# Side chain by side chain: a minibinder for a bacterial oxidoreductase

The target is a bacterial oxidoreductase: MQKIIKDREIVDDNWQHLDDEAALVAGNITVSITRWQEQHETLSRHEGGLGIRLSGDDPLEEIVPDLDRFQLVVLLFPVFTDGRCYSYARLLRDRYHFKGEIRAQGDVLYDQLFYMSQCGINSFELANPNRLVQALAAFDAFSESYQATVLRPEPLYRRR

The starting minibinder is: GNLTSFKPVTKEEAEKIIRDYKKKSKKPLMVIVDVIDKKGKIHVFLALSTDNPKLKKRFYSFGNNAPNLEELFKKVKEVDDIEEIDVTILELR

Predicted complex (target, then binder):
């Protein structure tokens, strides 16, 4: 069971990321958008927590009608420079009002967590898990300096 | 890094916001423009405000990203039937 950062704490990850060919298992599982679309009825009957994984290449708008089914949306960063997932996080929070967990997975570097959190991401699977304590310390320092985020309504005067 | 967001009504307003922000900021920027058309399709455009090769390697390397802000503005102008525009500006360190 891996360690992640969630809501500014280091915690055990209780989610299992299933490959498309993997058998369904009990508990909290995530599936690709492709598997969700192909196996919607079966997955809708799953009794544990359900999450969906998508990248910037995936059409976020296609899963919007199903958002209330998911407790977790995983945004895949195949490289940390893929800015489309920052956009998706913001849209999930601001436009689609998703209240569940939004997680960054893949090429997630410890010095990017603050930028990701401002977009609405609240859990992080680091590329290097040896950096968890350092990442949390950096995150706390930045977060304490900035009270207004995308998770809070932005005042007009912040539009400089 | 600092993140600021805007919800301009028009593409011209979005461009003005970005240019004004760049003029006042002393930091390199990552600029993300989300254009949501009336069919609900999301068009994501991203550019850096700098040509610094270390920042480009670190923050900007993929796909349909615009090579600079001027190309970002051109791409945004090509989208028709706009429902909503969201501008996100991230100051880089």
């Amino acid at each position: 069971m891996q360690k992640i950062i969630k809501d500014r704490e280091i915690v055990d990850d209780n989610w299992q990321h299933l490959d498309d060919e993997a058998a369904l298992v009990a508990g909290n599982i995530t599936v690709s958008i492709t598997r969700w679309q192909e196996q919607h009825e079966t997955l809708s009957r799953h009794e544990g927590g359900l999450g969906i994984r998508l990248s910037g290449d995936d059409p976020l708008e296609e899963i919007v009608p199903d958002l209330d089914r998911f407790q977790l949306v995983v945004l895949l960063f195949p490289v940390f420079t893929d800015g489309r997932c920052y956009s998706y996080a913001r849209l999930l929070r601001d436009r689609y009002h998703f209240k569940g967990e939004i997680r960054a997975q893949g090429d997630v570097l410890y010095d990017q967590l603050f930028y990701m959190s401002q977009c609405g991401i609240n859990s992080f699977e680091l590329a290097n898990p040896n950096r968890l304590v350092q990442a949390l310390a950096a995150f706390d320092a930045f977060s304490e300096s900035y009270q207004a985020t995308v998770l809070r309504p932005e005042p007009l005067y912040r539009r400089r | 890094g600092n993140l600021t967001s805007f919800k301009p009504v028009t593409k011209e307003e979005a461009e003005k916001i970005i240019r004004d922000y760049k003029k006042k900021s002393k930091k390199p920027l990552m600029v993300i423009v989300d254009v949501i058309d009336k069919k609900g399709k999301i068009h994501v455009f991203l550019a850096l405000s700098t040509d610094n090769p270390k920042l480009k390697k670190r923050f900007y390397s993929f796909g349909n990203n615009a090579p600079n802000l001027e190309e970002l503005f051109k791409k945004v102008k090509e989208v028709d039937d706009i429902e909503e525009i969201d501008v996100t500006i991230l100051e880089l360190r």

All structures and binding outcomes here are computer predictions rather than measurements.

## Step 1

Problem: Is changing the binder's isoleucine 32 to methionine harmful or helpful?

Solution: Harmful, the prediction says. Ile32, on strand 2, rests against the target's Ser87, while the methionine variant has no reliable placement. A longer, more flexible side chain may fit poorly in this background. The starting design remains the parent sequence.

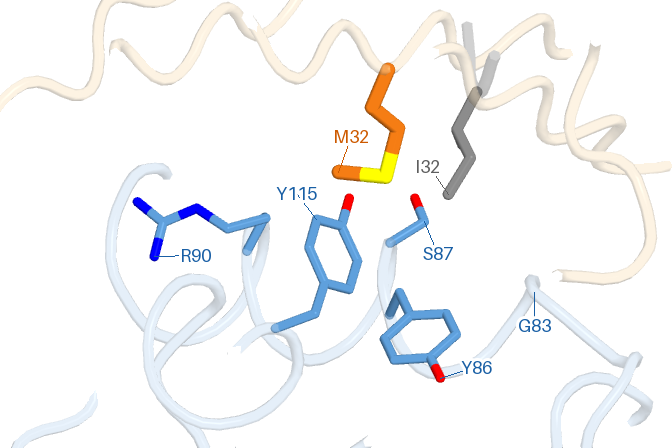
Isoleucine 32 (gray) to methionine (orange), with target residues including Tyr86 and Ser87 (blue). In every panel, a dashed line is a polar contact in that particular model; the discussion ignores those that don't recur across predictions.

## Step 2

Problem: Binder asparagine 2 to phenylalanine, phenylalanine 59 to valine and serine 61 to glutamine: good idea or bad?

Solution: Bad idea; predicted binding drops. In the parent sequence, Asn2 leans on target Tyr146, while Phe59 and Ser61 graze target Thr81. The variant cannot be docked with confidence, and no single substitution can be blamed.

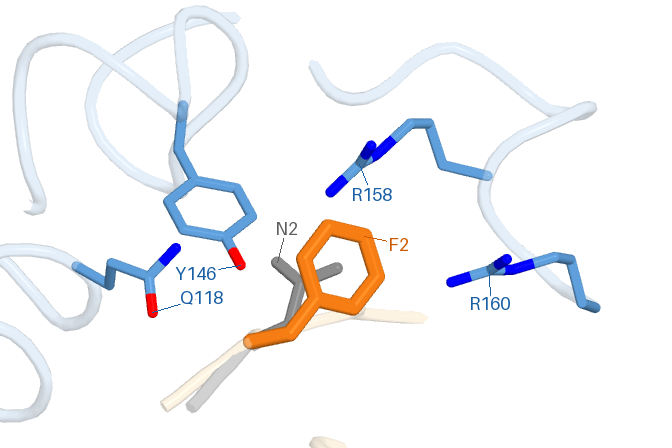
Asparagine 2 to phenylalanine, overlaid on the parent pose with target Gln118 and Tyr146.

## Step 3

Problem: If we change binder tyrosine 21 to aspartate, do we lose affinity?

Solution: Yes, predicted affinity falls, and the pose becomes uncertain. Tyr21 has no lasting target contact, so the interface offers no explanation. Aspartate may destabilise helix 1, where it sits.

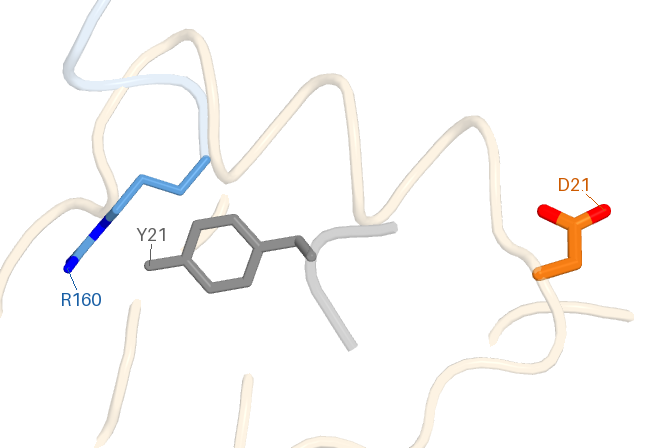
Tyrosine 21 to aspartate, overlaid on the parent pose with target Arg160.

## Step 4

Problem: Is complex formation favoured or disfavoured by changing binder phenylalanine 6 to glutamate?

Solution: Disfavoured in the model, which finds no convincing pose. Phe6 does not consistently touch the target, so the cost may be indirect, perhaps through poorer packing of strand 1.

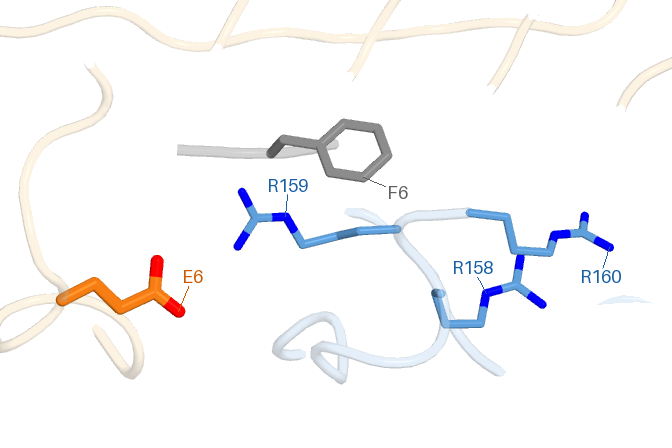
Phenylalanine 6 to glutamate, overlaid on the parent pose with target Arg158, Arg159 and Arg160.

## Step 5

Problem: Would changing isoleucine 42 to glutamate, arginine 58 to glutamine and aspartate 86 to tyrosine make the binder a stronger or weaker candidate?

Solution: Weaker, by prediction, with no dependable pose. Ile42 originally covers target Leu60 and Leu91, Asp86 forms a salt bridge with target Arg90, and Arg58 only skims the surface. Putting a charge against leucines and removing the bridge are both plausible costs.

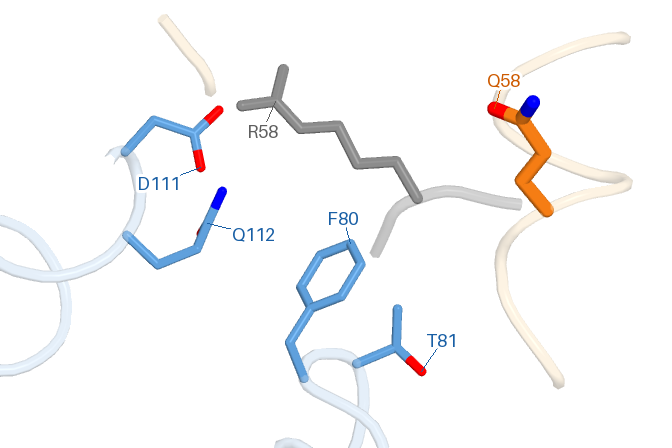
Arginine 58 to glutamine, overlaid on the parent pose with target Asp111 and Gln112.

## Step 6

Problem: Is changing binder arginine 58 to leucine harmful or helpful?

Solution: Very helpful, according to the model. On helix 2, arginine merely brushes the target, whereas leucine nestles against target Gln112 and Tyr115 and makes a backbone hydrogen bond to Gln112. A compact hydrophobic side chain probably suits the aromatic ring better than a long, charged one.

The binder shifts, bringing its Leu3 onto target Cys119 and its Ile32 onto target Tyr86, while its Thr88 stops packing against target Arg90. This variant becomes the parent sequence.

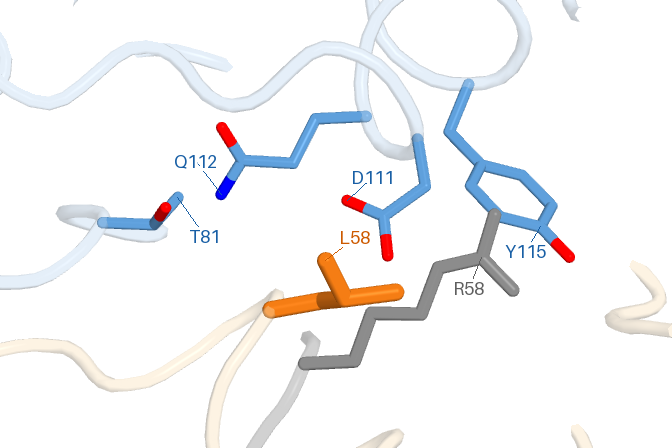
Arginine 58 to leucine, with target Gln112 and Tyr115 and the old binder overlaid on the new pose.

## Step 7

Problem: Binder phenylalanine 6 to glutamate, valine 44 to threonine and lysine 56 to leucine: good idea or bad?

Solution: Bad idea; modelled binding drops. Val44, on strand 3, lies against target Arg84 and Ser87. In a different pose, threonine instead hydrogen-bonds to the backbone of target Thr81. Position 6 loses the contact it now has with target Tyr157, and position 56 stays off the interface. Either loss of packing could matter.

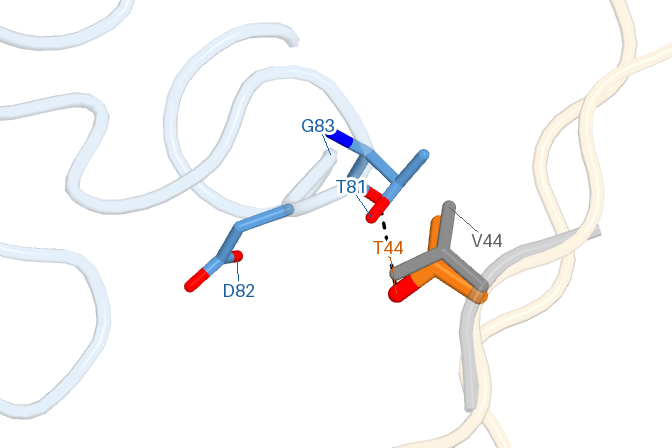
Valine 44 to threonine, with target Thr81 and Gly83 and the old binder overlaid on the new pose.

## Step 8

Problem: If we change binder asparagine 2 to glycine, isoleucine 32 to methionine and proline 67 to lysine, do we lose affinity?

Solution: No, we are predicted to gain it. Met32 keeps target Tyr86 and trades Ser87 for Cys119, a reasonable partner for a nonpolar chain. Gly2 takes over from Gly1 in making a backbone hydrogen bond to target Tyr146, while position 67 has no stable contact.

Methionine alone hurts in step 1, so either the shifted pose accommodates it or its companions compensate. All three substitutions join the parent sequence.

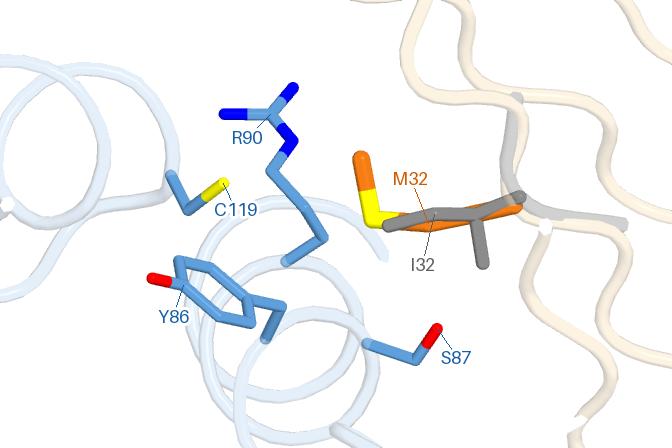
Isoleucine 32 to methionine, with target Tyr86, Ser87 and Cys119.

## Step 9

Problem: Is complex formation favoured or disfavoured by changing binder isoleucine 42 to valine and asparagine 64 to aspartate?

Solution: Disfavoured, as computed. Ile42 spans target Leu60, Glu61, Leu91 and Tyr96. Valine reaches only Glu61, suggesting it is too small for this patch. Position 64 loses its faint touch on target Thr81 and Asp82, and the binder moves, breaking its Leu58 hydrogen bond.

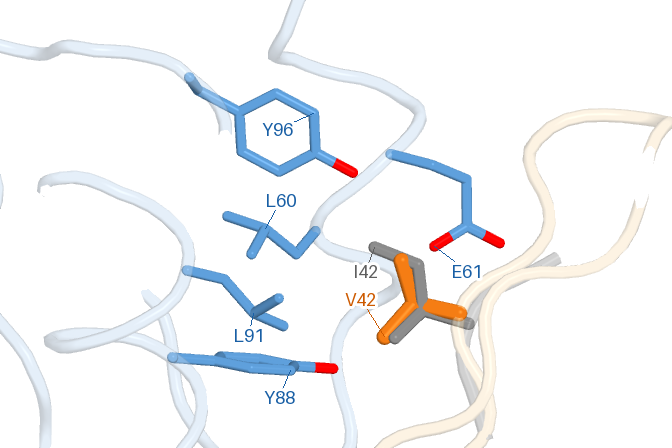
Isoleucine 42 to valine, with target Leu60, Glu61, Leu91 and Tyr96.

## Step 10

Problem: Would changing aspartate 34 to valine and glutamate 91 to tryptophan make the binder a stronger or weaker candidate?

Solution: Far weaker, the model suggests, with no trustworthy pose. Asp34 hydrogen-bonds to target Ser87, which valine's side chain cannot do. Glu91 only grazes target Tyr115 and Tyr146, but tryptophan's bulk could also be disruptive.

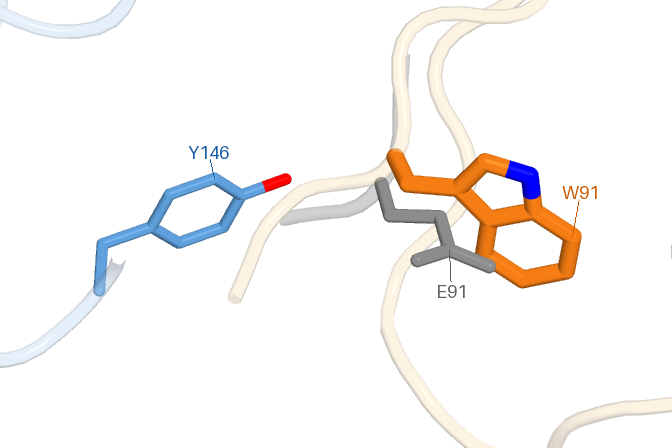
Glutamate 91 to tryptophan, overlaid on the parent pose with target Tyr146.

## Step 11

Problem: Is changing binder methionine 32 to isoleucine, isoleucine 42 to leucine and phenylalanine 62 to glutamate harmful or helpful?

Solution: Very harmful in the prediction, leaving the placement unresolved. Met32 and Phe62 both press on target Tyr86, so shortening one and charging the other may strip that ring of hydrophobic cover. Leucine's different branching might also misfit the patch around target Leu60.

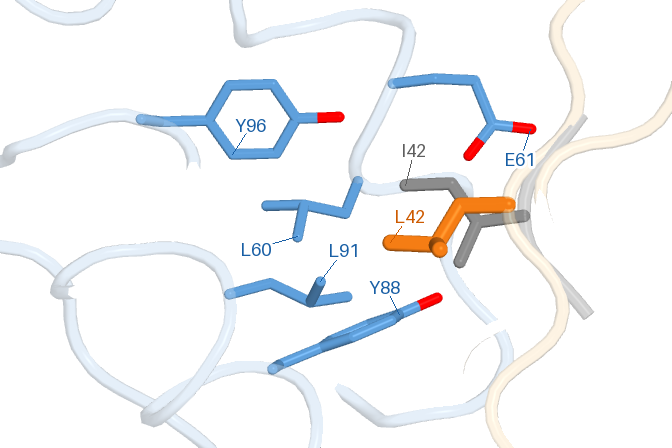
Isoleucine 42 to leucine, overlaid on the parent pose with target Leu60 and Leu91.

## Step 12

Problem: Binder phenylalanine 59 to methionine: good idea or bad?

Solution: Neither, really. Predicted binding holds about steady. Although the pose shifts, both side chains reach target Tyr86 and Tyr115, suggesting that this loop position can do without an aromatic ring. The parent sequence keeps Phe59.

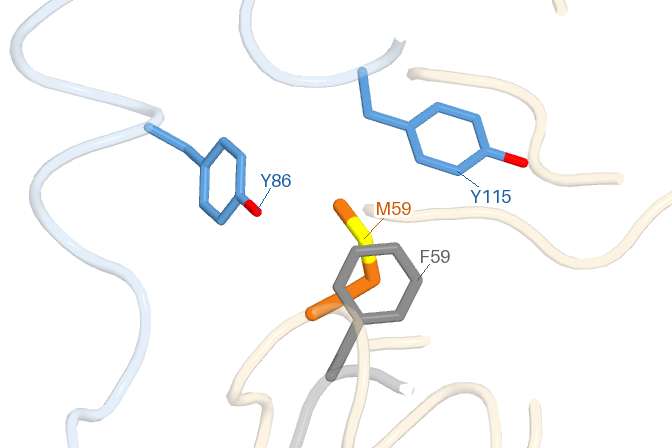
Phenylalanine 59 to methionine, with target Tyr86 and Tyr115.

## Step 13

Problem: If we change binder leucine 3 to phenylalanine and leucine 46 to proline, do we lose affinity?

Solution: Yes, computed affinity falls sharply. Phe3 retains target Arg90 and Gln118 and adds Leu156, while Pro46 retains target Gly83 and adds Arg84. But the binder shifts, separating its Leu58 from target Asp111 and its Phe59 from target Tyr115. Proline, lacking a backbone NH, may distort strand 3.

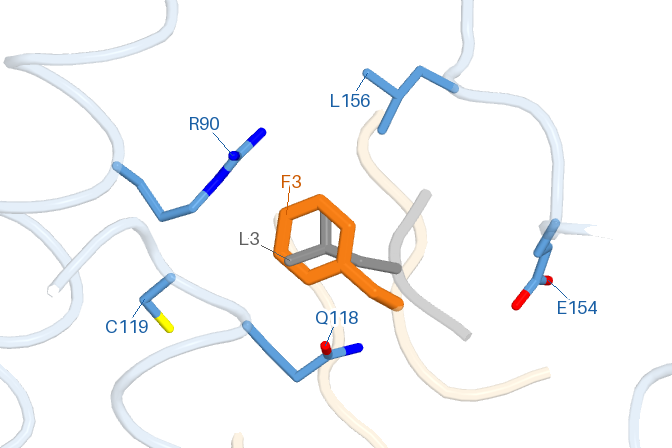
Leucine 3 to phenylalanine, with target Arg90, Gln118 and Leu156.

## Step 14

Problem: Is complex formation favoured or disfavoured by changing binder glutamate 91 to leucine?

Solution: Strongly disfavoured, by prediction. Glu91, on strand 4, hardly meets the target, whereas leucine engages target Tyr115 and Leu151. As the binder moves, its Leu3 leaves target Arg90 and Gln118, and its Met30 leaves target Tyr86. The new hydrophobic contact seems to encourage a poorer overall fit.

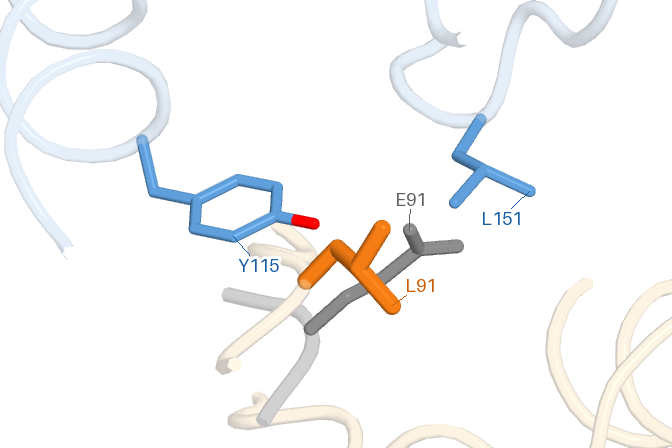
Glutamate 91 to leucine, with target Tyr115 and Leu151 and the old binder overlaid on the new pose.

## Step 15

Problem: Would changing glycine 2 to serine, valine 35 to isoleucine and valine 44 to asparagine make the binder a stronger or weaker candidate?

Solution: Much weaker, as modelled. Val44 sits against target Arg84, Ser87 and Tyr88, which polar asparagine scarcely touches. Ser2 still meets target Tyr146 but loses the backbone hydrogen bond, and position 35 remains out of contact. Both the looser packing and the missing bond may contribute.

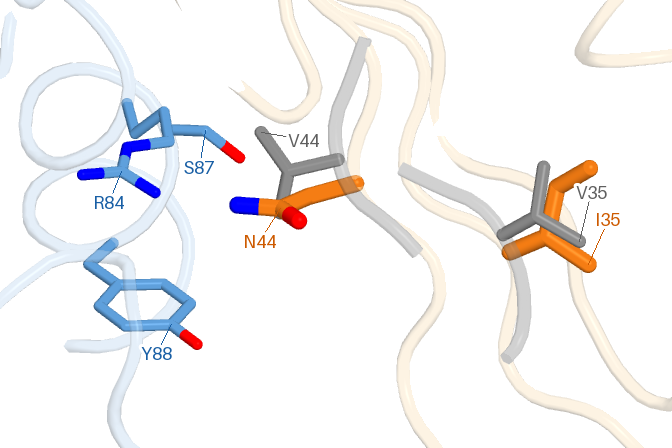
Valine 44 to asparagine and valine 35 to isoleucine, with target Arg84, Ser87 and Tyr88.

## Step 16

Problem: Is changing binder methionine 30 to tyrosine, isoleucine 36 to aspartate and asparagine 65 to lysine harmful or helpful?

Solution: Very harmful, according to the prediction, which yields no clear pose. The original residues lie against target Tyr86, Arg95 and Asp82, respectively. The new charges look complementary on paper, but they may not replace that packing, or the rigid tyrosine may not fit.

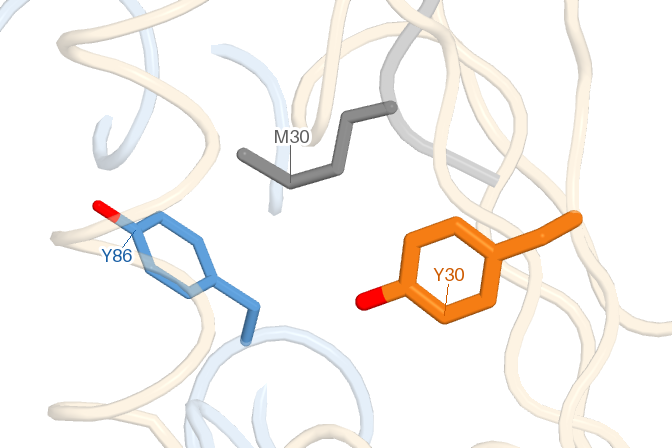
Methionine 30 to tyrosine, overlaid on the parent pose with target Tyr86.

## Step 17

Problem: Binder glycine 40 to lysine and serine 61 to histidine: good idea or bad?

Solution: Good idea; predicted affinity rises. Ser61, on helix 3, only brushes a target loop, whereas histidine settles against that loop's Thr81 and forms a backbone-to-backbone hydrogen bond with its Gly83. Position 40 just grazes target Glu61 either way, and binder Lys7 gains a salt bridge with target Asp94. The substitutions are not tested separately, and both enter the parent sequence.

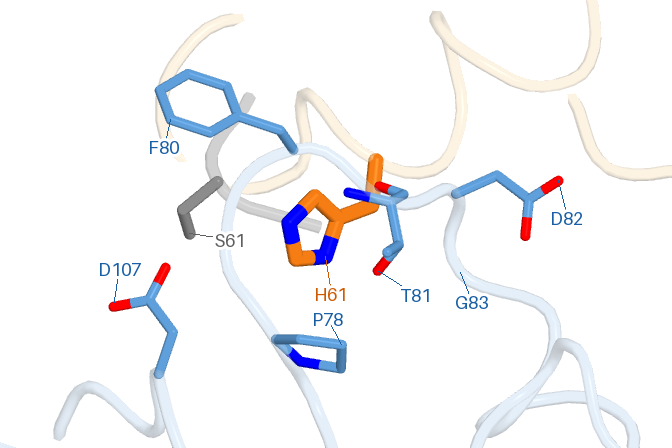
Serine 61 to histidine, with target Thr81 and Gly83 and the old binder overlaid on the new pose.

## Step 18

Problem: If we change binder valine 44 to proline, leucine 46 to valine and histidine 61 to serine, do we lose affinity?

Solution: Yes, expected affinity falls steeply. Pro44 loses target Ser87 and may disturb strand 3, while Val46 keeps target Gly83. Ser61 moves its backbone hydrogen bond from target Gly83 to Thr81, and binder Leu58 no longer packs against target Gln112. The parent sequence stays unchanged.

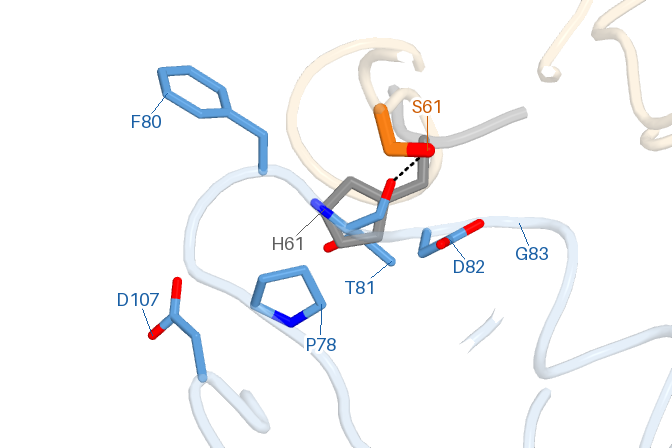
Histidine 61 to serine, with target Thr81, Asp82 and Gly83.

## What this target wants

The best design comes from step 17 and is predicted to bind far better than the start: GGLTSFKPVTKEEAEKIIRDYKKKSKKPLMVMVDVIDKKKKIHVFLALSTDNPKLKKLFYHFGNNAKNLEELFKKVKEVDDIEEIDVTILELR

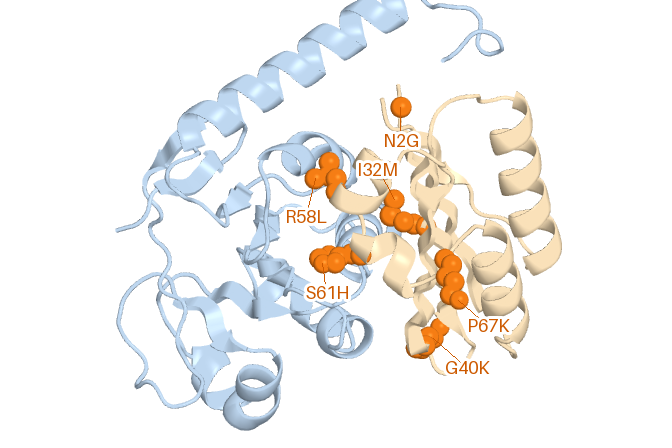
The final complex, with the target pale blue, the binder pale orange and side chains that differ from the start as orange spheres.

This binder carries forward Gly2, Met32, Lys40, Leu58, His61 and Lys67. Only Leu58, beside target Gln112 and Tyr115, shows a predicted benefit in isolation.

The predictions favour hydrophobic binder side chains around target Tyr86: Met30, Met32, Phe62, and phenylalanine or methionine at 59. On strand 3, they favour Ile42 against target Leu60 and Leu91, and Val44 against target Ser87 and Tyr88. Polar contacts complete the fit, with binder Asp34 meeting target Ser87, binder His61 meeting the Thr81 loop, and binder Lys7, Glu84 and Asp86 pairing with target Asp94 or Arg95.

They disfavour aspartate at binder position 21, glutamate at 6 and leucine at 91. Less certainly, since these come in combinations, they disfavour prolines in strand 3, smaller or polar replacements for Ile42, polar ones for Val44, and charges at 36 or 62. Above all, they favour new contacts that leave the central packing intact.